Mutating a nanobody against a Croceimicrobium DUF6438 protein

The starting design is a 121-residue nanobody that sits across the strands of a DUF6438 domain-containing protein from Croceimicrobium.

Target: MKRLIPFSFLLLSLGACSPPTEMYNYISEDNESWSFDWESKGCMGTCAIYRARMDGNILRFRGMRNTQFQGDTLIANQKAFNDSLAMQLQQLKFMGLDSLYQVDESADGPQYVYRFQYRGKDGNFDKKVRSIQNEPKELVELRRWLNKQLQKKGLL

Starting nanobody: QVQLVESGGGLVQAGGSLRLSCTASGYDGTFYLMAWYRQAPGKERELVAAILENGTSAYADSVKGRFTISRDNTKNTVSLQMDSLKPEDTAVYYCNAQEIDDDDTVYTEFWGQGTQVTVSS

Here is the predicted structure of the unmutated complex.
């Protein structure tokens, strides 16, 4: 089945910079692609320390501490995961989030880093969000869903 | 300048075998990931197989059990052994290599020019 990548423009609005829906839902046909990285940097207790990346229907995982799988691995054929992730990133309006969610610098809860990247003929986009405290509920829900996916795969 | 050069493509009968090879030049390190992609006329380019620096590999469902990816990190070479070839494996096969900056989570991709594989029935 042929997949179309209709690229829509978004950079004209004041501060409301959501990527076009189609960018999240499509695989690049001509070196256009998007990727999403998420990382748990751990906490003072027994939180997992890991990094994961979805790119081109390949899930990459590096488990560093308190994860089921330790080390580097990858899993191919992740279309369903990729499509669901793209849909959730769109619904969350990820590109419109703040770059940092923190109440004060003395906070010692879990730290998470998220990064969306798009590489295409019409330009590159790169959005990084660091979360320590007081993040939007929708971002918490995304993280819980991501954790569940990694757990089902025996990674987290 | 990094250059990836594929070899080993050609015409083969169904049920036959081919071995593709790709060597990177102009790069002093070891790539985080090397991979083979393919694109048939009128279709999207698709992953065939990928292999990490540590040797961990994954395969598209359509080739699993028939294809084997391997790499030689000292030569920056990735190979694809293709057995039990089918007409639907006919495509241009592209070598891909990626490096990553762990601090930025930035990937740099390099692509070869492609090599034609044609499987006749």

Numbering runs sequentially along each chain rather than by an antibody scheme, and residues are the nanobody's unless marked as the target's. CDR2 lies along target Asp72, Thr73 and Leu74, while the acidic CDR3 meets target Arg51, Arg53, Arg62 and Arg115. Between them, Leu33 and Gln98 contact target Arg60. Every structure and every change in binding described here is computed, not measured.

1. Does Tyr32Gln + Thr56Trp weaken or strengthen the nanobody's grip? Prediction: it weakens it greatly. In the starting design, Tyr32 of CDR1 grazes target Arg60, Arg62 and Asp72, and Thr56 of CDR2 rests on target Thr73. The mutant has no reliable placement, so the lost tyrosine ring and the bulky new indole are both suspects.

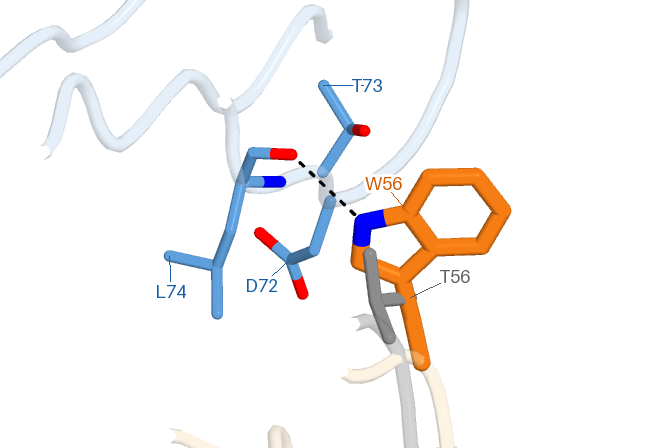
Thr56Trp near target Asp72, Thr73 and Leu74, with the old side chain gray, the new one orange and target residues blue. Only one of the repeated predictions is pictured each time, with dashes for its possible hydrogen bonds; the description keeps to bonds found in a majority of the models.

2. Is Asp104Gln + Tyr107Pro worth synthesizing for tighter binding? Prediction: no, it probably binds worse. In CDR3, the backbone hydrogen bond at position 104 moves from target Arg115 to Arg51, while proline keeps tyrosine's contact with target Arg53. Asp102 loses its salt bridges to target Arg51 and Arg62. The loop may be rearranging unfavorably, despite some new contacts elsewhere.

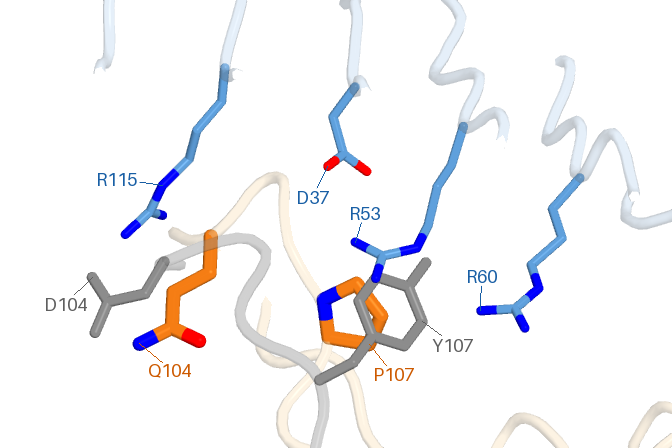
Tyr107Pro and Asp104Gln with target Asp37, Arg53, Arg60 and Arg115.

3. If the budget covers only improvements, does Tyr107Phe qualify? Prediction: it does not; binding is flat. Without its hydroxyl, the ring no longer stays against target Arg53, and Asp102 lets go of target Arg51 and Arg62. Asp104 picks up a salt bridge to target Arg62 and Tyr32 settles on target Arg60, which may compensate.

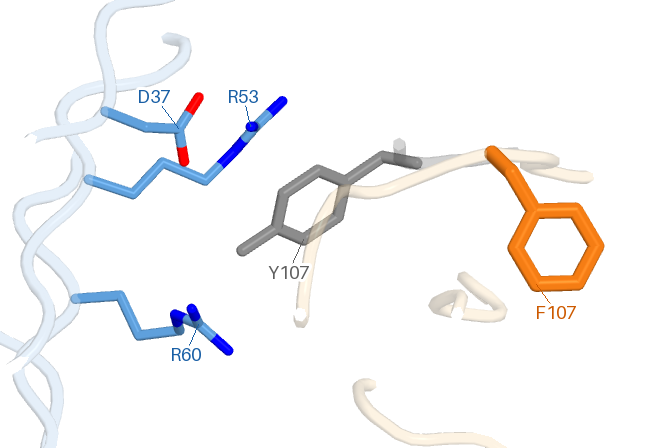
Tyr107Phe with target Asp37, Arg53 and Arg60.

4. What is the expected effect of Leu52Glu + Asp103Glu? Prediction: binding falls sharply. Leu52 in CDR2 lies against target Asp72, Thr73 and Leu74, whereas Asp103 in CDR3 has no lasting contact. The mutant cannot be placed with confidence. Swapping a nonpolar side chain for a negative charge beside target Asp72 seems the likelier cause.

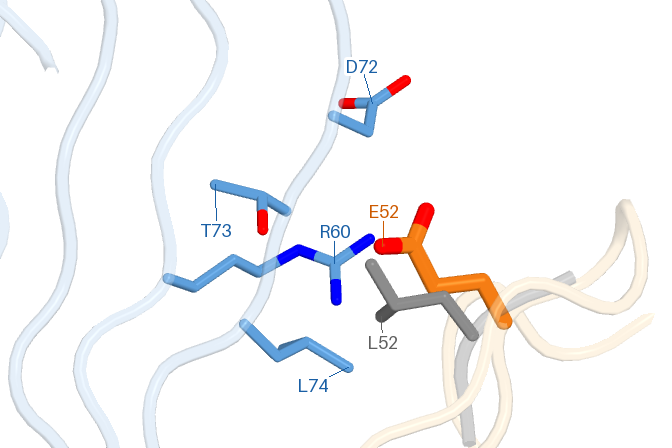
Leu52Glu with target Arg60, Asp72, Thr73 and Leu74.

5. Does Leu52Glu + Asp102Glu loosen or tighten the grip? Prediction: it loosens it severely. Again no dependable pose emerges. Lengthening Asp102 could disturb its salt bridges to target Arg51 and Arg62, but the mutation shared with the previous mutant points toward the loss of Leu52.

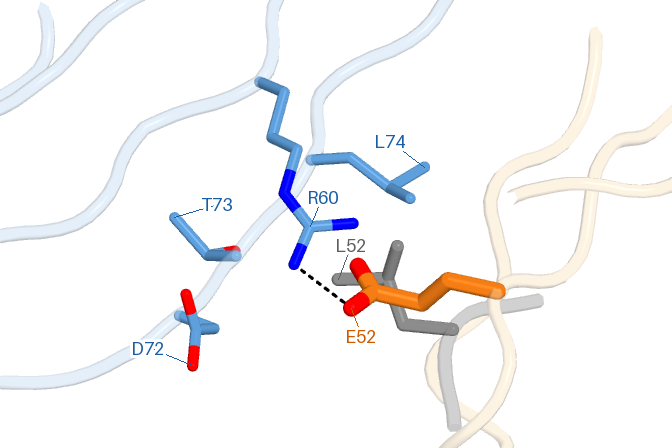
Leu52Glu beside target Arg60, Asp72, Thr73 and Leu74.

6. Would Asn54Leu + Tyr107Arg be worth making? Prediction: no, it probably binds far worse. Leucine cannot make the hydrogen bond from Asn54 in CDR2 to the backbone of target Asp72, and arginine brings positive charge to where Tyr107 meets target Arg53. Either could explain why the mutant finds no settled position.

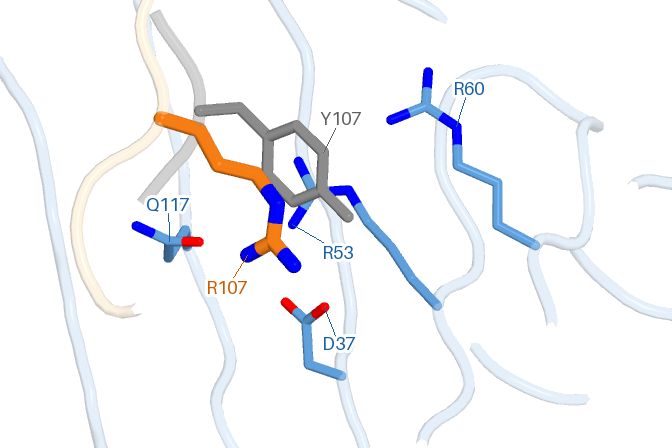
Tyr107Arg, overlaid on the earlier design's pose, with target Asp37, Arg53, Arg60 and Gln117.

7. Does Ser57Tyr + Ala58Met qualify as an improvement? Prediction: it does not; binding drops steeply. In CDR2, Ser57 only brushes target Leu74, while Ala58 sits against it. Both replacements are much larger and may crowd this spot, though the mutant's pose is too uncertain to show it.

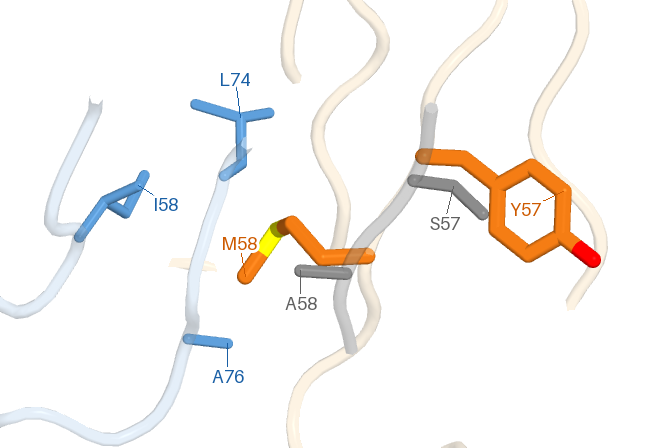
Ala58Met and Ser57Tyr with target Ile58, Leu74 and Ala76.

8. What should Ala58Leu alone do to binding? Prediction: diminish it greatly. Leucine against target Leu74 sounds like a good hydrophobic match, yet this single mutation leaves no credible pose. The inference is that the space fits alanine's methyl group and little more.

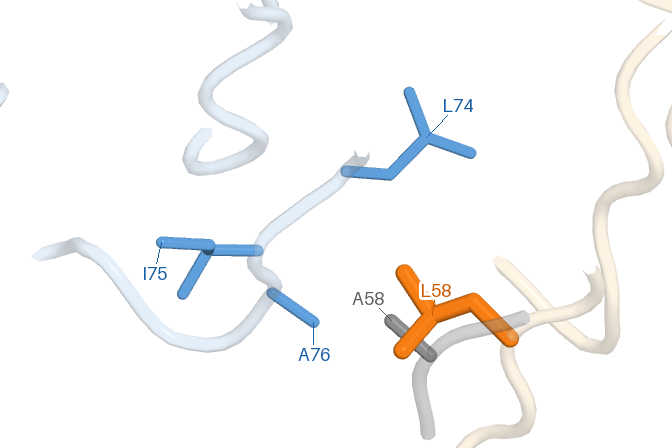
Ala58Leu with target Leu74, Ile75 and Ala76.

9. Does Asp102Glu + Thr105Leu weaken or strengthen the grip? Prediction: it strengthens it. Glu102 keeps the salt bridges to target Arg51 and Arg62 and the backbone hydrogen bond to target Arg51, and also leans against that arginine. Where Thr105 in CDR3 touches target Asp37, leucine reaches target Arg51 and Val113 as well, plausibly burying more nonpolar surface. Both mutations carry forward in the best design so far.

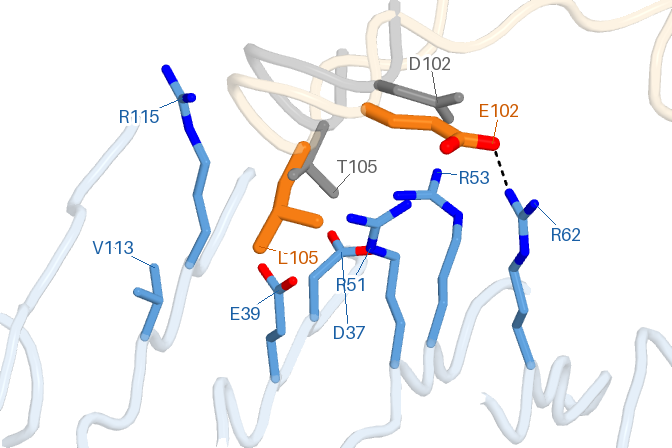
Thr105Leu and Asp102Glu with target Asp37, Glu39, Arg51, Arg53, Arg62, Val113 and Arg115.

10. Is Tyr59Phe + Val106Thr worth synthesizing? Prediction: probably not; binding looks unchanged. Position 59 in CDR2 bonds to target Asn77 through its backbone, which phenylalanine preserves. In CDR3, threonine turns valine's faint contact with target Arg115 into a hydrogen bond, but Glu102 stops leaning on target Arg51, perhaps offsetting the gain.

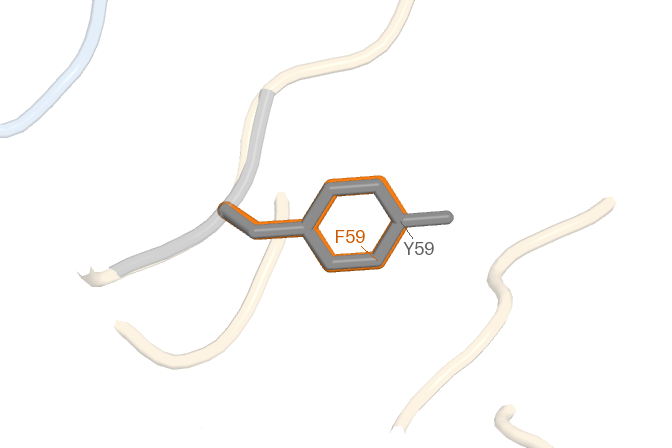
Tyr59Phe, with no target residue near enough to be drawn.

11. Does Tyr32Arg + Leu52Ser earn a place in the budget? Prediction: no; binding goes far down. Tyr32 now rests on target Arg60, where another arginine could be repelled, and serine is too small to cover target Asp72, Thr73 and Leu74 as Leu52 does. With no trustworthy pose, the two effects cannot be separated.

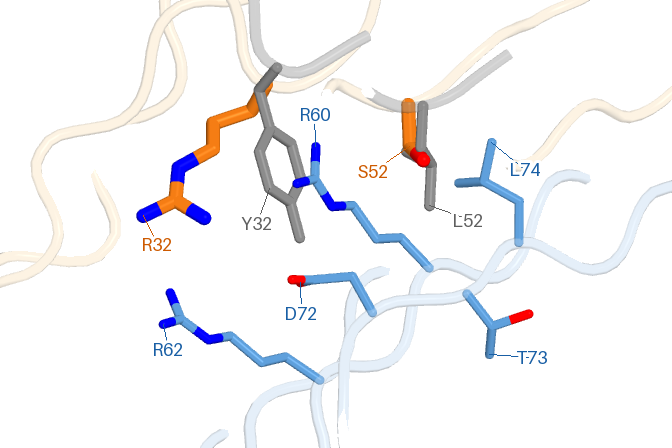
Tyr32Arg and Leu52Ser with target Arg60, Arg62, Asp72, Thr73 and Leu74.

12. What effect is expected from Ala58Leu + Asp104Tyr? Prediction: a large loss of binding. Ala58 nestles against target Leu74 and Ala76, and the Asp104 backbone bonds to target Arg115. The mutant has no convincing placement, as with Ala58Leu alone, so it says little about tyrosine at 104.

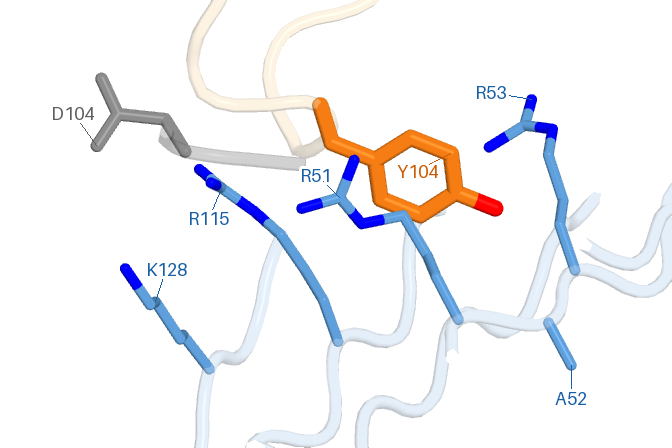
Asp104Tyr, overlaid on the earlier design's pose, with target Arg51, Ala52, Arg53, Arg115 and Lys128.

13. Does Thr56Arg + Ile100Glu loosen or tighten the grip? Prediction: it tightens it. Arg56 keeps threonine's contact with target Thr73 and extends to target Phe69. In CDR3, Ile100 hardly reaches target Arg51, but glutamate forms salt bridges with target Arg51 and Arg62, which Glu102 gives up. Leu105 also gains target Trp38. Longer reach and better-placed charge may both help, and the pair joins the best design so far.

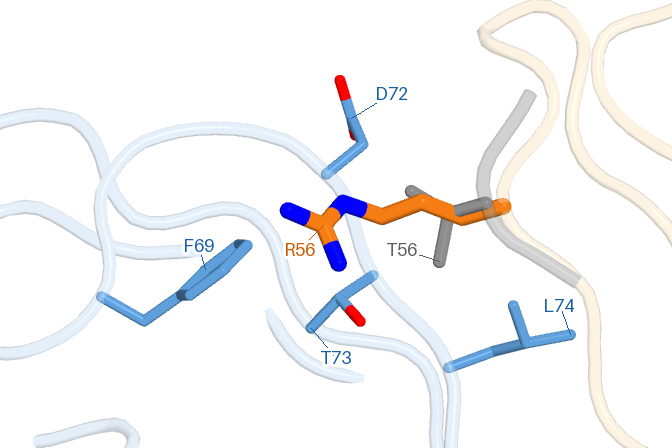
Thr56Arg with target Phe69, Asp72, Thr73 and Leu74.

14. Is Leu33Lys + Leu105Arg worth making for tighter binding? Prediction: no, it probably binds worse. Leu33 in CDR1 lies on target Arg60, while lysine merely skims target Ile58. Arg105 forms a salt bridge with target Glu39, but gives up most of leucine's broad contact and sits near the like charge of target Arg51. The nanobody shifts, and Glu100 replaces Gln98 as the partner of target Arg60. Both sites seem better served by nonpolar side chains.

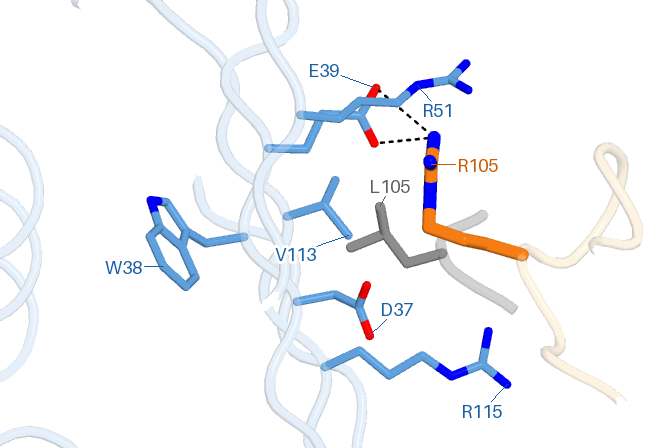
Leu105Arg with target Asp37, Trp38, Glu39, Arg51, Val113 and Arg115.

15. Does Leu52Ser + Asp104Thr qualify for the budget? Prediction: it does not; binding goes down. Serine hydrogen-bonds to target Asp72 but loses leucine's packing. Threonine keeps the backbone bond to target Arg115 but lacks the salt bridge Asp104 now makes with target Arg130. The pose moves, and Tyr32 and Asn54 lose their hydrogen bonds to target Asp72. New contacts with target Arg60 and Leu74 apparently fall short of compensating.

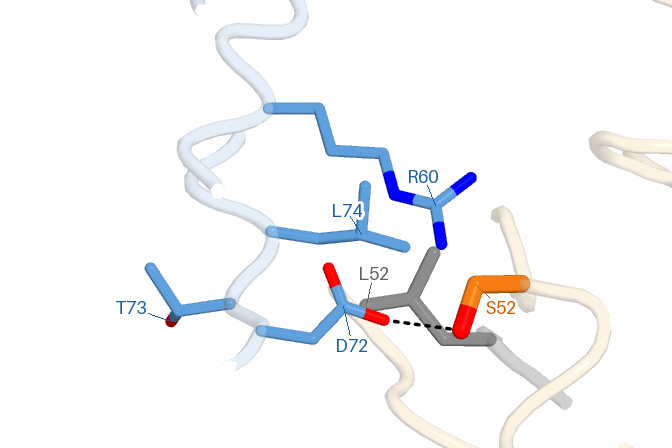
Leu52Ser with target Arg60, Asp72, Thr73 and Leu74.

16. What is the expected effect of Leu105Phe? Prediction: essentially none. Phenylalanine covers the same target residues as leucine: Asp37, Trp38, Glu39, Arg51, Val113 and Arg115. The patch seems to accept either hydrophobic shape, so leucine stays.

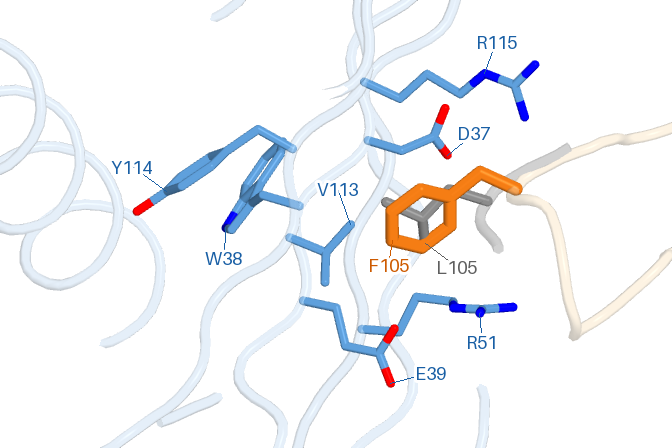
Leu105Phe with target Asp37, Trp38, Glu39, Arg51, Val113, Tyr114 and Arg115.

17. Does Leu33Thr + Ala58Gln weaken or strengthen the grip? Prediction: it weakens it greatly. Threonine trades leucine's packing on target Arg60 for a hydrogen bond. Gln58 adds target Ile75 to alanine's contacts with target Leu74 and Ala76, but the nanobody is displaced. This fits the idea that position 58 has little room, although Thr33 may contribute.

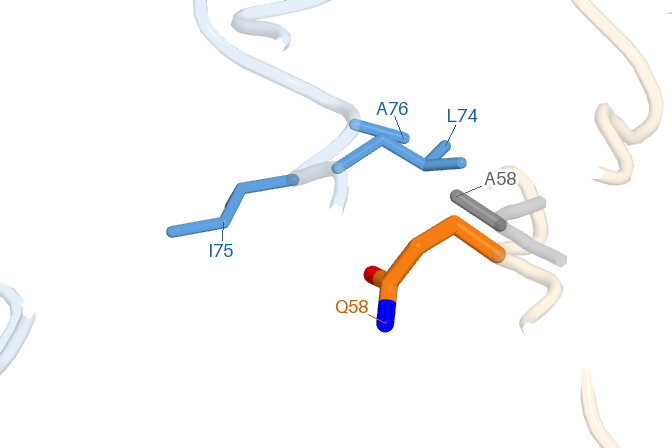
Ala58Gln with target Leu74, Ile75 and Ala76.

18. Is Glu102Asp worth synthesizing? Prediction: yes, it likely binds better, and it is kept. Glu102 no longer has a steady partner, and the restored aspartate only grazes target Arg51. Tyr107 gains a hydrogen bond to target Asp37, but Glu100 loses its salt bridge to target Arg51, and framework Arg45 comes near the like charge of target Arg119. These contacts do not clearly explain the gain.

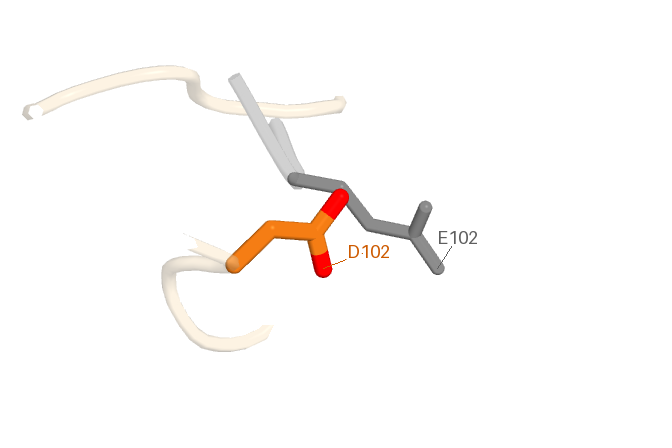
Glu102Asp, with no target residue close enough to be drawn.

The best design overall is this last mutant, which differs from the start by Thr56Arg + Ile100Glu + Thr105Leu. It is predicted to bind far better than the starting design, with a confidently modelled interface.

Final nanobody: QVQLVESGGGLVQAGGSLRLSCTASGYDGTFYLMAWYRQAPGKERELVAAILENGRSAYADSVKGRFTISRDNTKNTVSLQMDSLKPEDTAVYYCNAQEEDDDDLVYTEFWGQGTQVTVSS

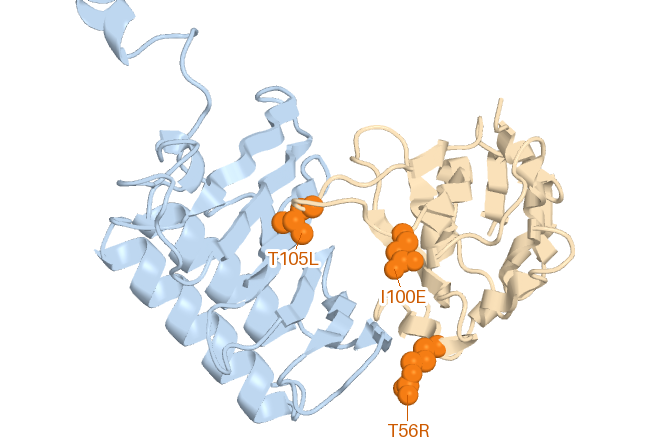
The final complex, with the target pale blue, the nanobody pale orange and side chains that differ from the start as orange spheres.

For this target, the predictions favor a close fit along CDR2: leucine at 52 against target Asp72, Thr73 and Leu74, and a small alanine at 58. Asn54 bonds to the target backbone there, and arginine at 56 reaches target Phe69. Tyr32, Leu33 and Gln98 gather around target Arg60.

In CDR3, they favor a sizeable hydrophobic side chain at 105, either leucine or phenylalanine, on the patch around target Trp38 and Val113. Acidic residues flank it, with Glu100 paired to target Arg62 and Asp104 to target Lys41 and Arg130. Once Glu100 is present, the shorter aspartate is preferred at 102. The framework contributes too, with Tyr37 bonding to target Asp55 and Lys43 to target Asp30.

The predictions argue most clearly against enlarging position 58. They also discourage polar replacements for Leu52 or Leu33 and positive charge beside the target's arginines, though that evidence comes from paired mutations.